# Editing a minibinder against a Cetobacterium DUF2577 protein

A tyrosine on a loop marked the binding site of this DUF2577 family protein from Cetobacterium, lying between an open strand edge and a methionine-rich helix. All the structures and binding outcomes described here were computed, and none was measured.

Target sequence: MNYQTEMVKMMKQRENKEVEFEPCIGRVIKAPPEIEISIYDGQVILLPHKLYMNDRLYNDYTREFDIEGDITEITIESTSSSVEASPGPHKHKHGTIEGTGKYKAVGTIINTDTLIVGDYVKVVPTEKGQKWFIDSKYRKVKP

Starting binder: QNPIRVEGEDSSGELLVGMLVAEFFKIVDEKDKRELKNAIKEAKKNGLSPEEQLDRVEKAFEKIIKRKKKQ

Predicted structure:
Amino acid sequence: MNYQTEMVKMMKQRENKEVEFEPCIGRVIKAPPEIEISIYDGQVILLPHKLYMNDRLYNDYTREFDIEGDITEITIESTSSSVEASPGPHKHKHGTIEGTGKYKAVGTIINTDTLIVGDYVKVVPTEKGQKWFIDSKYRKVKP
Amino acid sequence: QNPIRVEGEDSSGELLVGMLVAEFFKIVDEKDKRELKNAIKEAKKNGLSPEEQLDRVEKAFEKIIKRKKKQ
Repeated sequence: MNYQTEMVKMMKQRENKEVEFEPCIGRVIKAPPEIEISIYDGQVILLPHKLYMNDRLYNDYTREFDIEGDITEITIESTSSSVEASPGPHKHKHGTIEGTGKYKAVGTIINTDTLIVGDYVKVVPTEKGQKWFIDSKYRKVKP
Repeated sequence: QNPIRVEGEDSSGELLVGMLVAEFFKIVDEKDKRELKNAIKEAKKNGLSPEEQLDRVEKAFEKIIKRKKKQ
């Protein structure tokens, strides 16, 4: 397709206020908290007031967990001492402890990292390009 | 080298200029790319609106096409 034809089409769409922006790849040029994303091969910079960042990308994003399951195989190398079973102190060496069981654990997972300069992100426009979501982080498959 | 920083409440003009410039840079050679950069630089220096900047980019591109057709 002739690029002049595409340019004329785009200008007609703008004149009729039919211009729509599409999701694209951006690059982080300033890290959080005052994050800035470059798009369109570096021709445009999205400033913090134009951006919403996916909450999961923040370095303070926190999740609770409550996990349980079966221990189908466990091997523990241990050494212990026992002083209560007989006169005088004893040290006993336990070789391998093997067995099965169950486990249960609760706690939190807290992100300790966030976007850094140079990261690639998917940005998704809304409000006809007035606001942009930083949706997700990507790696280039082939550098 | 002077990317458009999207600051205004109505970003559509700024975004469109940047998008078109990126597309033009994909298809022009380095000599013509420099000509487009200069047109944008002059437009920004003179305080032209995004619509006026777009017009200047279009005119510079038409000039490049006309020159290429003569070759």

In the starting model, the binder's first helix met that tyrosine, target Y40, through M19 and A22. Binder I4 and V6 paired their backbones with the target strand at Q43 and I45, while the binder's third helix lay against target Y3, M7, M11 and R14. Each candidate was made from, and compared with, the best design up to that point, called the working design.

## 1. M19R/E51D

With M19R/E51D, predicted affinity rose, and this became the working design. Binder M19 had rested against target M10 and Y40. The arginine kept Y40, added F21 and hydrogen-bonded to the backbone of E20, plausibly because it combines a greasy stem with a polar tip. Shortening binder E51 gave up a salt bridge to target R14, so the arginine seemed the likelier source of the gain.

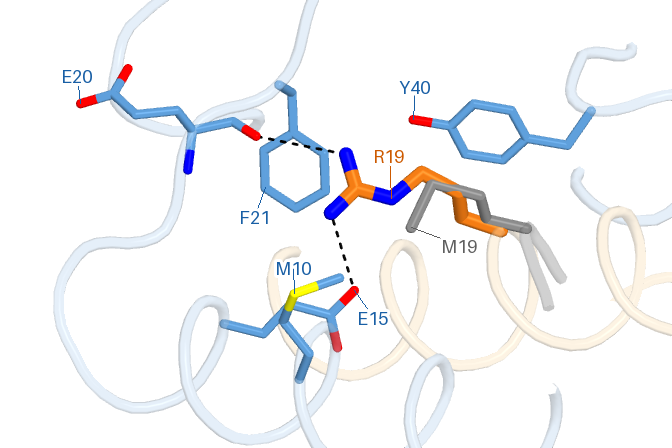
M19R beside target M10, E20, F21 and Y40, with the old side chain gray, the new one orange and target residues blue. Only one of the repeated predictions is pictured each time, with dashes for its possible hydrogen bonds; some don't hold up in repeat predictions, and the text doesn't count them.

## 2. Q1L/E14Q/F24W

Predicted affinity fell with Q1L/E14Q/F24W, and the edits were dropped. The new leucine and tryptophan only grazed target Q43 and M7, respectively, and position 14 stayed at the fringe of target V44. Elsewhere, binder E7 and D10 lost hydrogen bonds to target H49 and Q130. The edited positions themselves offered no clear explanation.

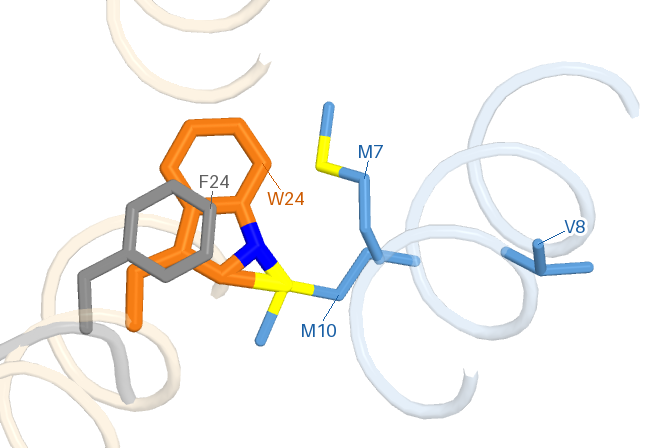
F24W with target M7, V8 and M10.

## 3. E14R/E23K/L54M

The modelled interface deteriorated sharply under E14R/E23K/L54M. Binder M54 gained packing against target M10 and R14, and K23 found no lasting partner, but the new arginine sat near target K12. Repulsion between those positive charges may have contributed to a shift in pose, in which binder P3 and R5 lost some of their packing along the target strand.

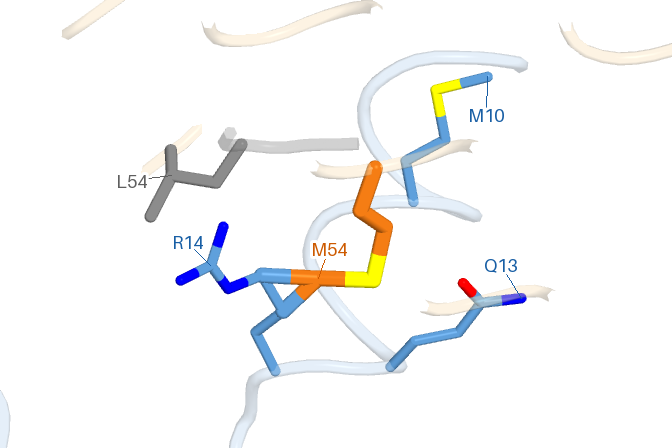
L54M near target M10, Q13 and R14, with the two binders superimposed.

## 4. I4M/G18L/R19Y

For I4M/G18L/R19Y, predicted affinity was far lower. The binder could no longer be placed reliably, leaving only the old contacts to reason from. Binder G18 had lain close to target Y40, Q43 and V44, where a leucine might not fit. Changing the strand at I4, or removing the arginine that bonded to target E20, could also have mattered.

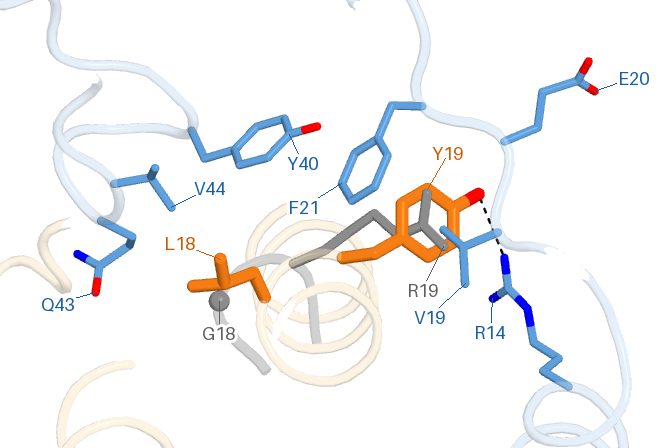
R19Y and G18L among target E20, F21, Y40, Q43 and V44.

## 5. P3H/I4H

P3H/I4H was expected to reduce affinity greatly. Binder P3 had leaned on target Q43 and I45, and I4 had paired with their backbones. Neither histidine held a contact, the pose moved, and binder V6 lost its pairing too. Side chains help set a backbone's shape, so the histidines probably disturbed the strand that presented those hydrogen bonds.

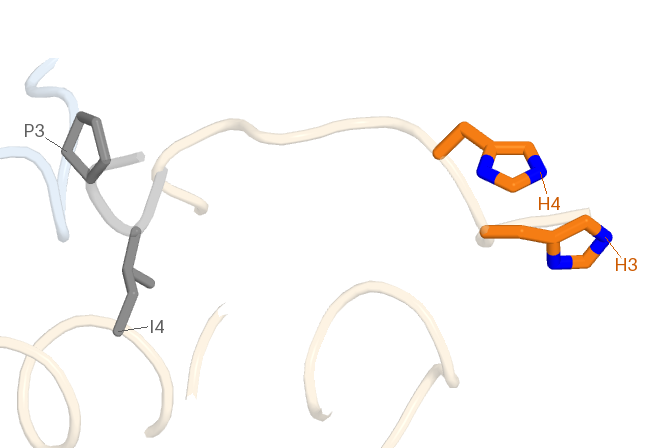
P3H and I4H on superimposed binders, with no target residue near enough to draw.

## 6. Q1N/R5S/K69Y

Q1N/R5S/K69Y lowered predicted affinity. Binder R5 had stretched across target I45 and L47 and formed a salt bridge with E36. Serine, short and neutral, lost the bridge and scarcely reached the hydrophobic pair. Positions 1 and 69 had no stable contact before or after, which pointed to R5S as the likely cost.

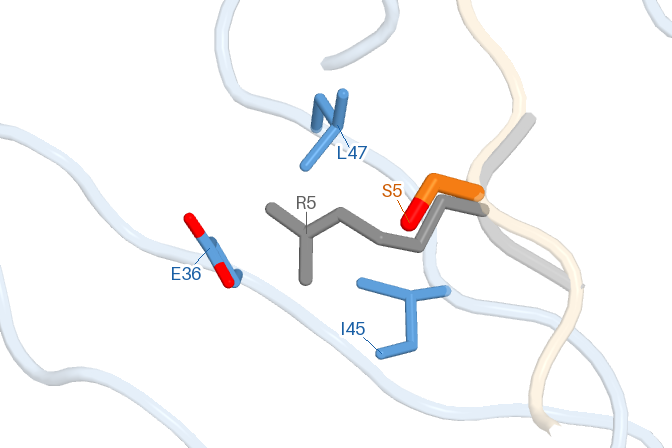
R5S beside target E36, I45 and L47.

## 7. G18H/I65V

Predicted affinity fell steeply with G18H/I65V, and no dependable binding arrangement emerged. Binder I65 had touched target Q4, but trimming it to valine was a modest change. Crowding by a histidine at position 18, next to target Y40, seemed the stronger explanation.

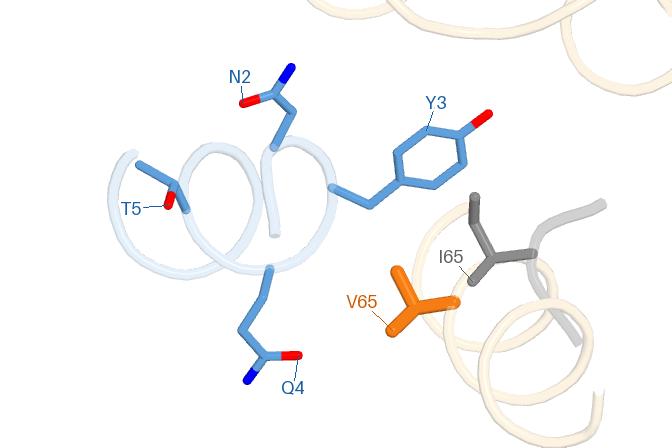
I65V with target N2, Y3, Q4 and T5.

## 8. E9N/R19L/D55S

With E9N/R19L/D55S, the modelled interface deteriorated. Binder L19 still met target Y40 but lacked the arginine's packing against F21 and its hydrogen bond to E20. Position 9 remained marginal and position 55 unengaged. Hydrophobic character alone apparently did not satisfy position 19.

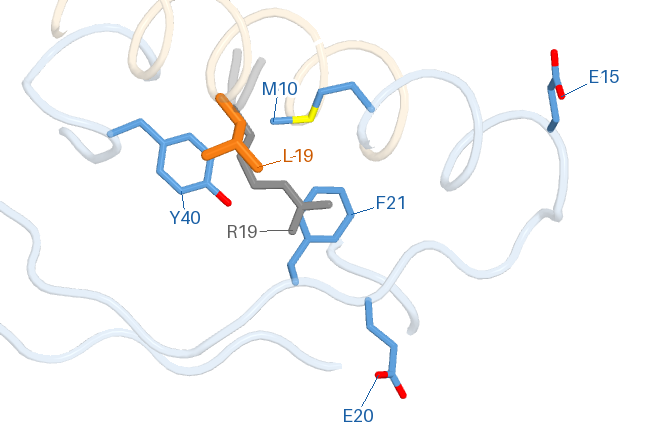
R19L among target M10, E20, F21 and Y40.

## 9. L16Y/L20A/F25M

L16Y/L20A/F25M left predicted affinity essentially unchanged and was not carried forward. At binder position 16, tyrosine kept target F21 and traded V19 for E18. Position 20 had no steady partner either way, and M25 gave up the phenylalanine's contact with target Q43. These changes either mattered little or offset one another.

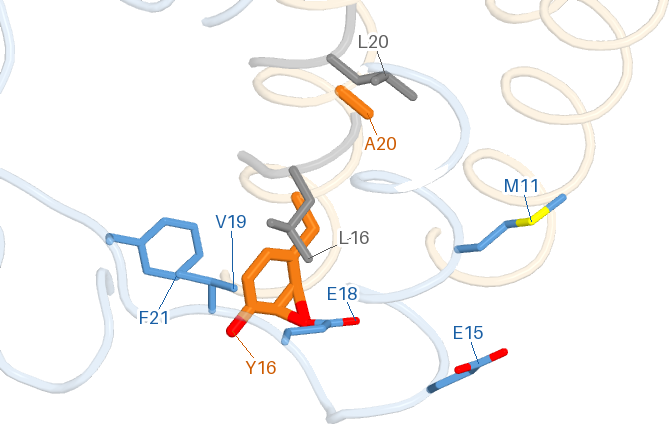
L16Y and L20A near target M11, E18, V19 and F21.

## 10. E7D/E23F/I27Y

E7D/E23F/I27Y was expected to enhance affinity and became the working design. Binder D7 kept the glutamate's contacts with target L47 and H49 while adding packing and a further hydrogen bond to H49. Binder positions 23 and 27, previously unengaged, now reached the target's N-terminal region: F23 lay against Y3, E6, M7 and M10, and Y27 against M1 and Y3. Flexible methionines accommodate aromatic rings well, although the gain could not be assigned to any one edit.

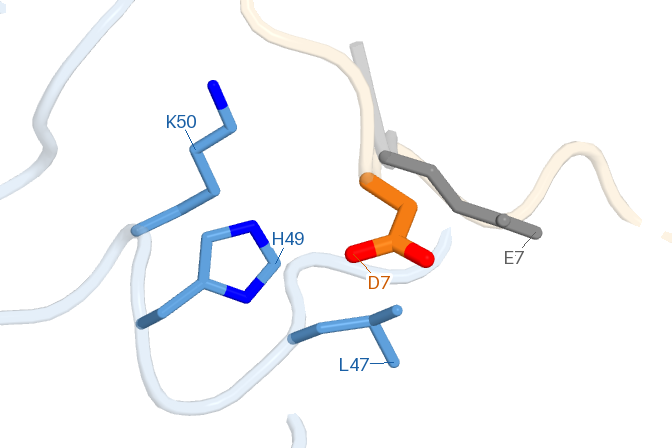
E7D beside target L47, H49 and K50.

## 11. S12T/Y27E/E58M

Predicted affinity was higher with S12T/Y27E/E58M, so these edits also joined the working design. Binder T12 preserved the serine's hydrogen bonds to target K128 and Q130 and, with its extra methyl group, extended its packing from F21 to V19 and K128. Binder M58 covered target M7, M10 and R14, where glutamate had reached only M7. Binder V6 also gained backbone pairing with target L47. Together these gains apparently outweighed the loss of the tyrosine's contacts at position 27.

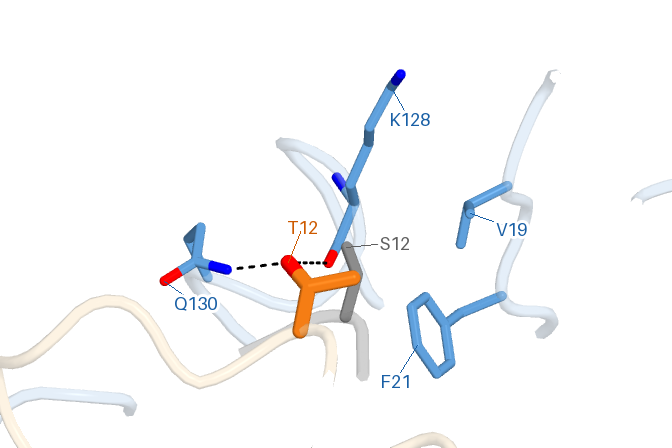
S12T among target V19, F21, K128 and Q130.

## 12. G8S/L20E/D51G

G8S/L20E/D51G brought a large fall in predicted affinity, with no trustworthy pose. In the working design, binder D51 had by now settled against target K17, with a hydrogen bond to the V19 backbone and a salt bridge to K128. Glycine removed that side chain, while L20E put a charge where leucine had met target M10. Either could have been costly, as could restricting the binder loop at G8.

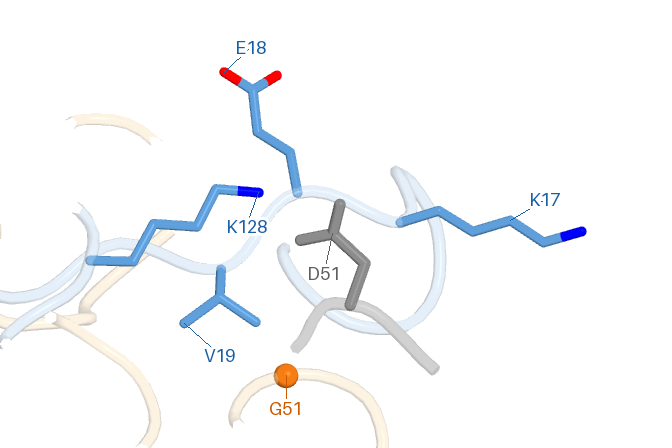
D51G near target K17, E18, V19 and K128, with the designs overlaid.

## 13. I4V/F23L/D51N

Predicted affinity was lower for I4V/F23L/D51N. Binder V4 kept the strand pairing, and L23 still reached the target's N-terminus. Binder N51 hydrogen-bonded to the backbone of target K17, E18 and V19 but, being neutral, lost the salt bridge to K128. Binder T12 lost its bond to that residue too. This suggested that charge mattered at position 51, though the smaller hydrophobic residues may have contributed.

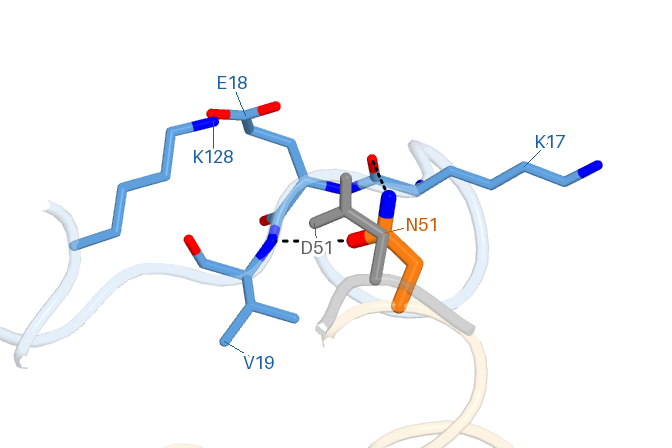
D51N with target K17, E18, V19 and K128.

## 14. S11M/G18S

Under S11M/G18S, the modelled interface deteriorated severely, and the binder's placement became uncertain. Binder S11 had hydrogen-bonded to target K50 and, through its backbone, to Q130, and methionine has no hydroxyl to offer. Even serine may also have been too large at position 18, but the two effects could not be separated.

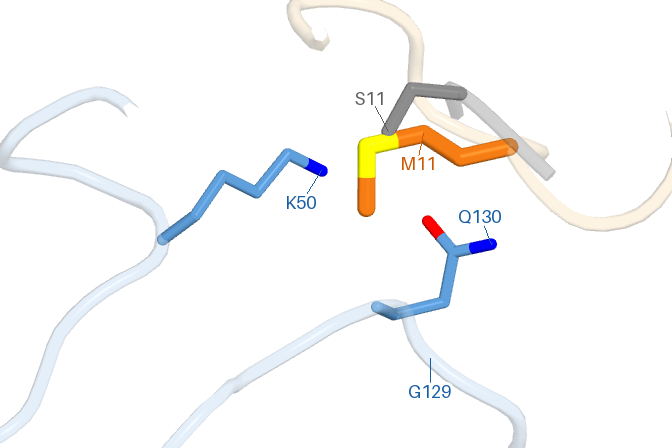
S11M beside target K50, G129 and Q130.

## 15. R19A/L54V

R19A/L54V was expected to reduce affinity. By this stage binder R19 formed a salt bridge with target E6 as well as contacting M10, E20, F21 and Y40, and alanine retained only Y40. Binder V54 kept target R14 and V19 but no longer reached Q13. Both edits shortened side chains, with the arginine probably the greater loss.

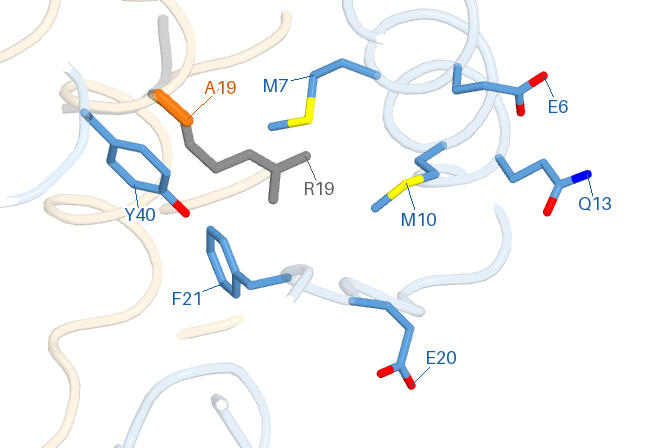
R19A among target E6, M10, E20, F21 and Y40.

## 16. D7L/L20V

With D7L/L20V, predicted affinity fell a long way. Binder L7 kept its packing against target L47 and bonded to H49 through its backbone, but could not replace the aspartate's side-chain hydrogen bonds. Neighbouring binder V6 also lost its pairing with target L47. Since V20 still touched target M10, position 7 looked the more likely cause.

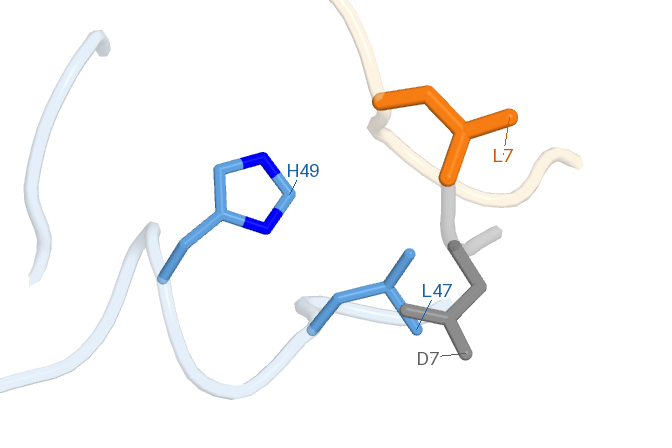
D7L beside target L47 and H49, with the binders superimposed.

## 17. I4D/D10Y/F24G

I4D/D10Y/F24G gave lower predicted affinity. Binder D10 had only brushed target Q130, whereas tyrosine spread over L46, K50, G129 and Q130 and hydrogen-bonded to W132. However, the pose shifted: binder D4 lost the strand pairing, R5 lost its salt bridge, and G24 gave up target Y3 and M7. One well-connected new residue apparently could not repay those losses.

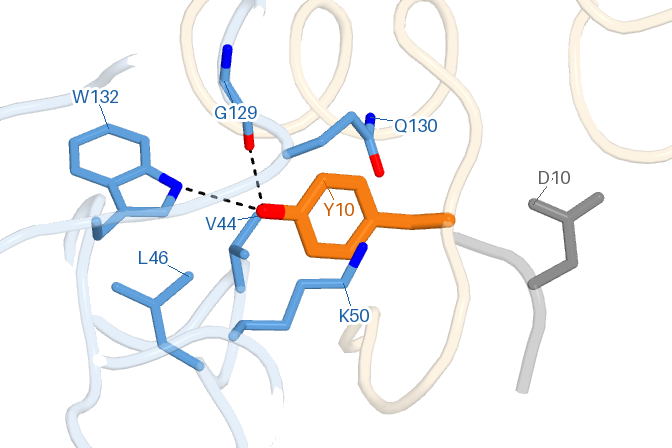
D10Y among target L46, K50, G129, Q130 and W132, with the binders overlaid.

## 18. R5F/E9M/L54F

Predicted affinity was much lower after R5F/E9M/L54F, and no convincing complex was obtained. Phenylalanine at binder position 5 could not form the salt bridge to target E36, and at position 54 it may have been too bulky beside target Q13, R14 and V19. Binder E9 had been peripheral. Without a reliable pose, these explanations remained tentative.

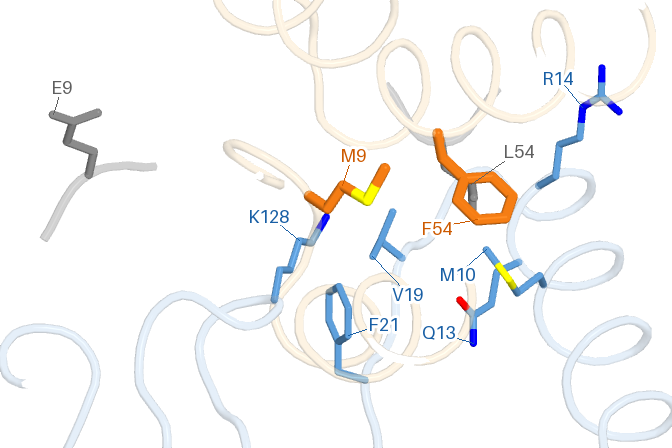
L54F and E9M with target Q13, R14, V19 and K128, on superimposed designs.

## The final design

Candidate 11 was the best overall, with predicted affinity far higher than at the start and a confidently modelled interface. It carried E7D/S12T/M19R/E23F/I27E/E51D/E58M.

Final sequence: QNPIRVDGEDSTGELLVGRLVAFFFKEVDEKDKRELKNAIKEAKKNGLSPDEQLDRVMKAFEKIIKRKKKQ

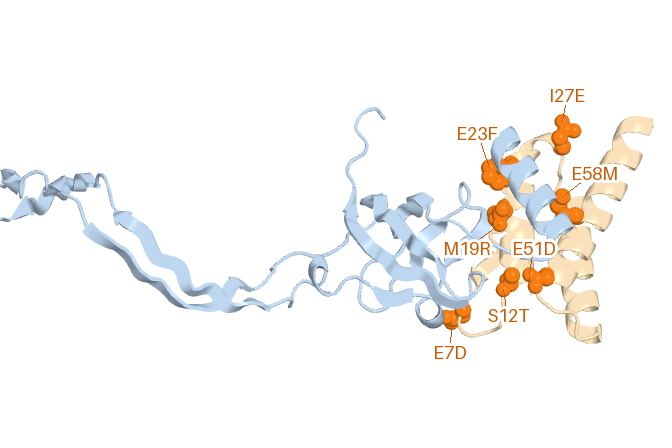
The whole final complex, with the target pale blue, the binder pale orange and side chains that differ from the start as orange spheres.

## What this target wants from a binder

The predictions favored a binder strand paired with target Q43, I45 and L47. That meant isoleucine and valine at binder positions 4 and 6, arginine at 5 to reach target E36, and aspartate at 7 to hydrogen-bond with target H49. Small hydroxyl-bearing residues at binder positions 11 and 12 suited target K50, K128 and Q130.

Along the binder's first helix, they favored leucines at 15 and 16 against target F21, glycine at 18, and arginine at 19, which could both pack beside target Y40 and reach polar partners. Hydrophobic binder residues such as F23, F24 and M58 suited the target's methionine-rich N-terminal region. The binder's third helix also did best with a medium-sized leucine at 54 and an aspartate at 51 facing target K128.

The predictions argued against adding a side chain at binder position 18, disturbing the paired strand, removing the charges at 5, 7, 19 or 51, or placing positive charge near target K12. Because every candidate combined edits, each of these preferences remained an inference. Across the run, new contacts were favored when the strand pairing and the existing polar anchors stayed in place.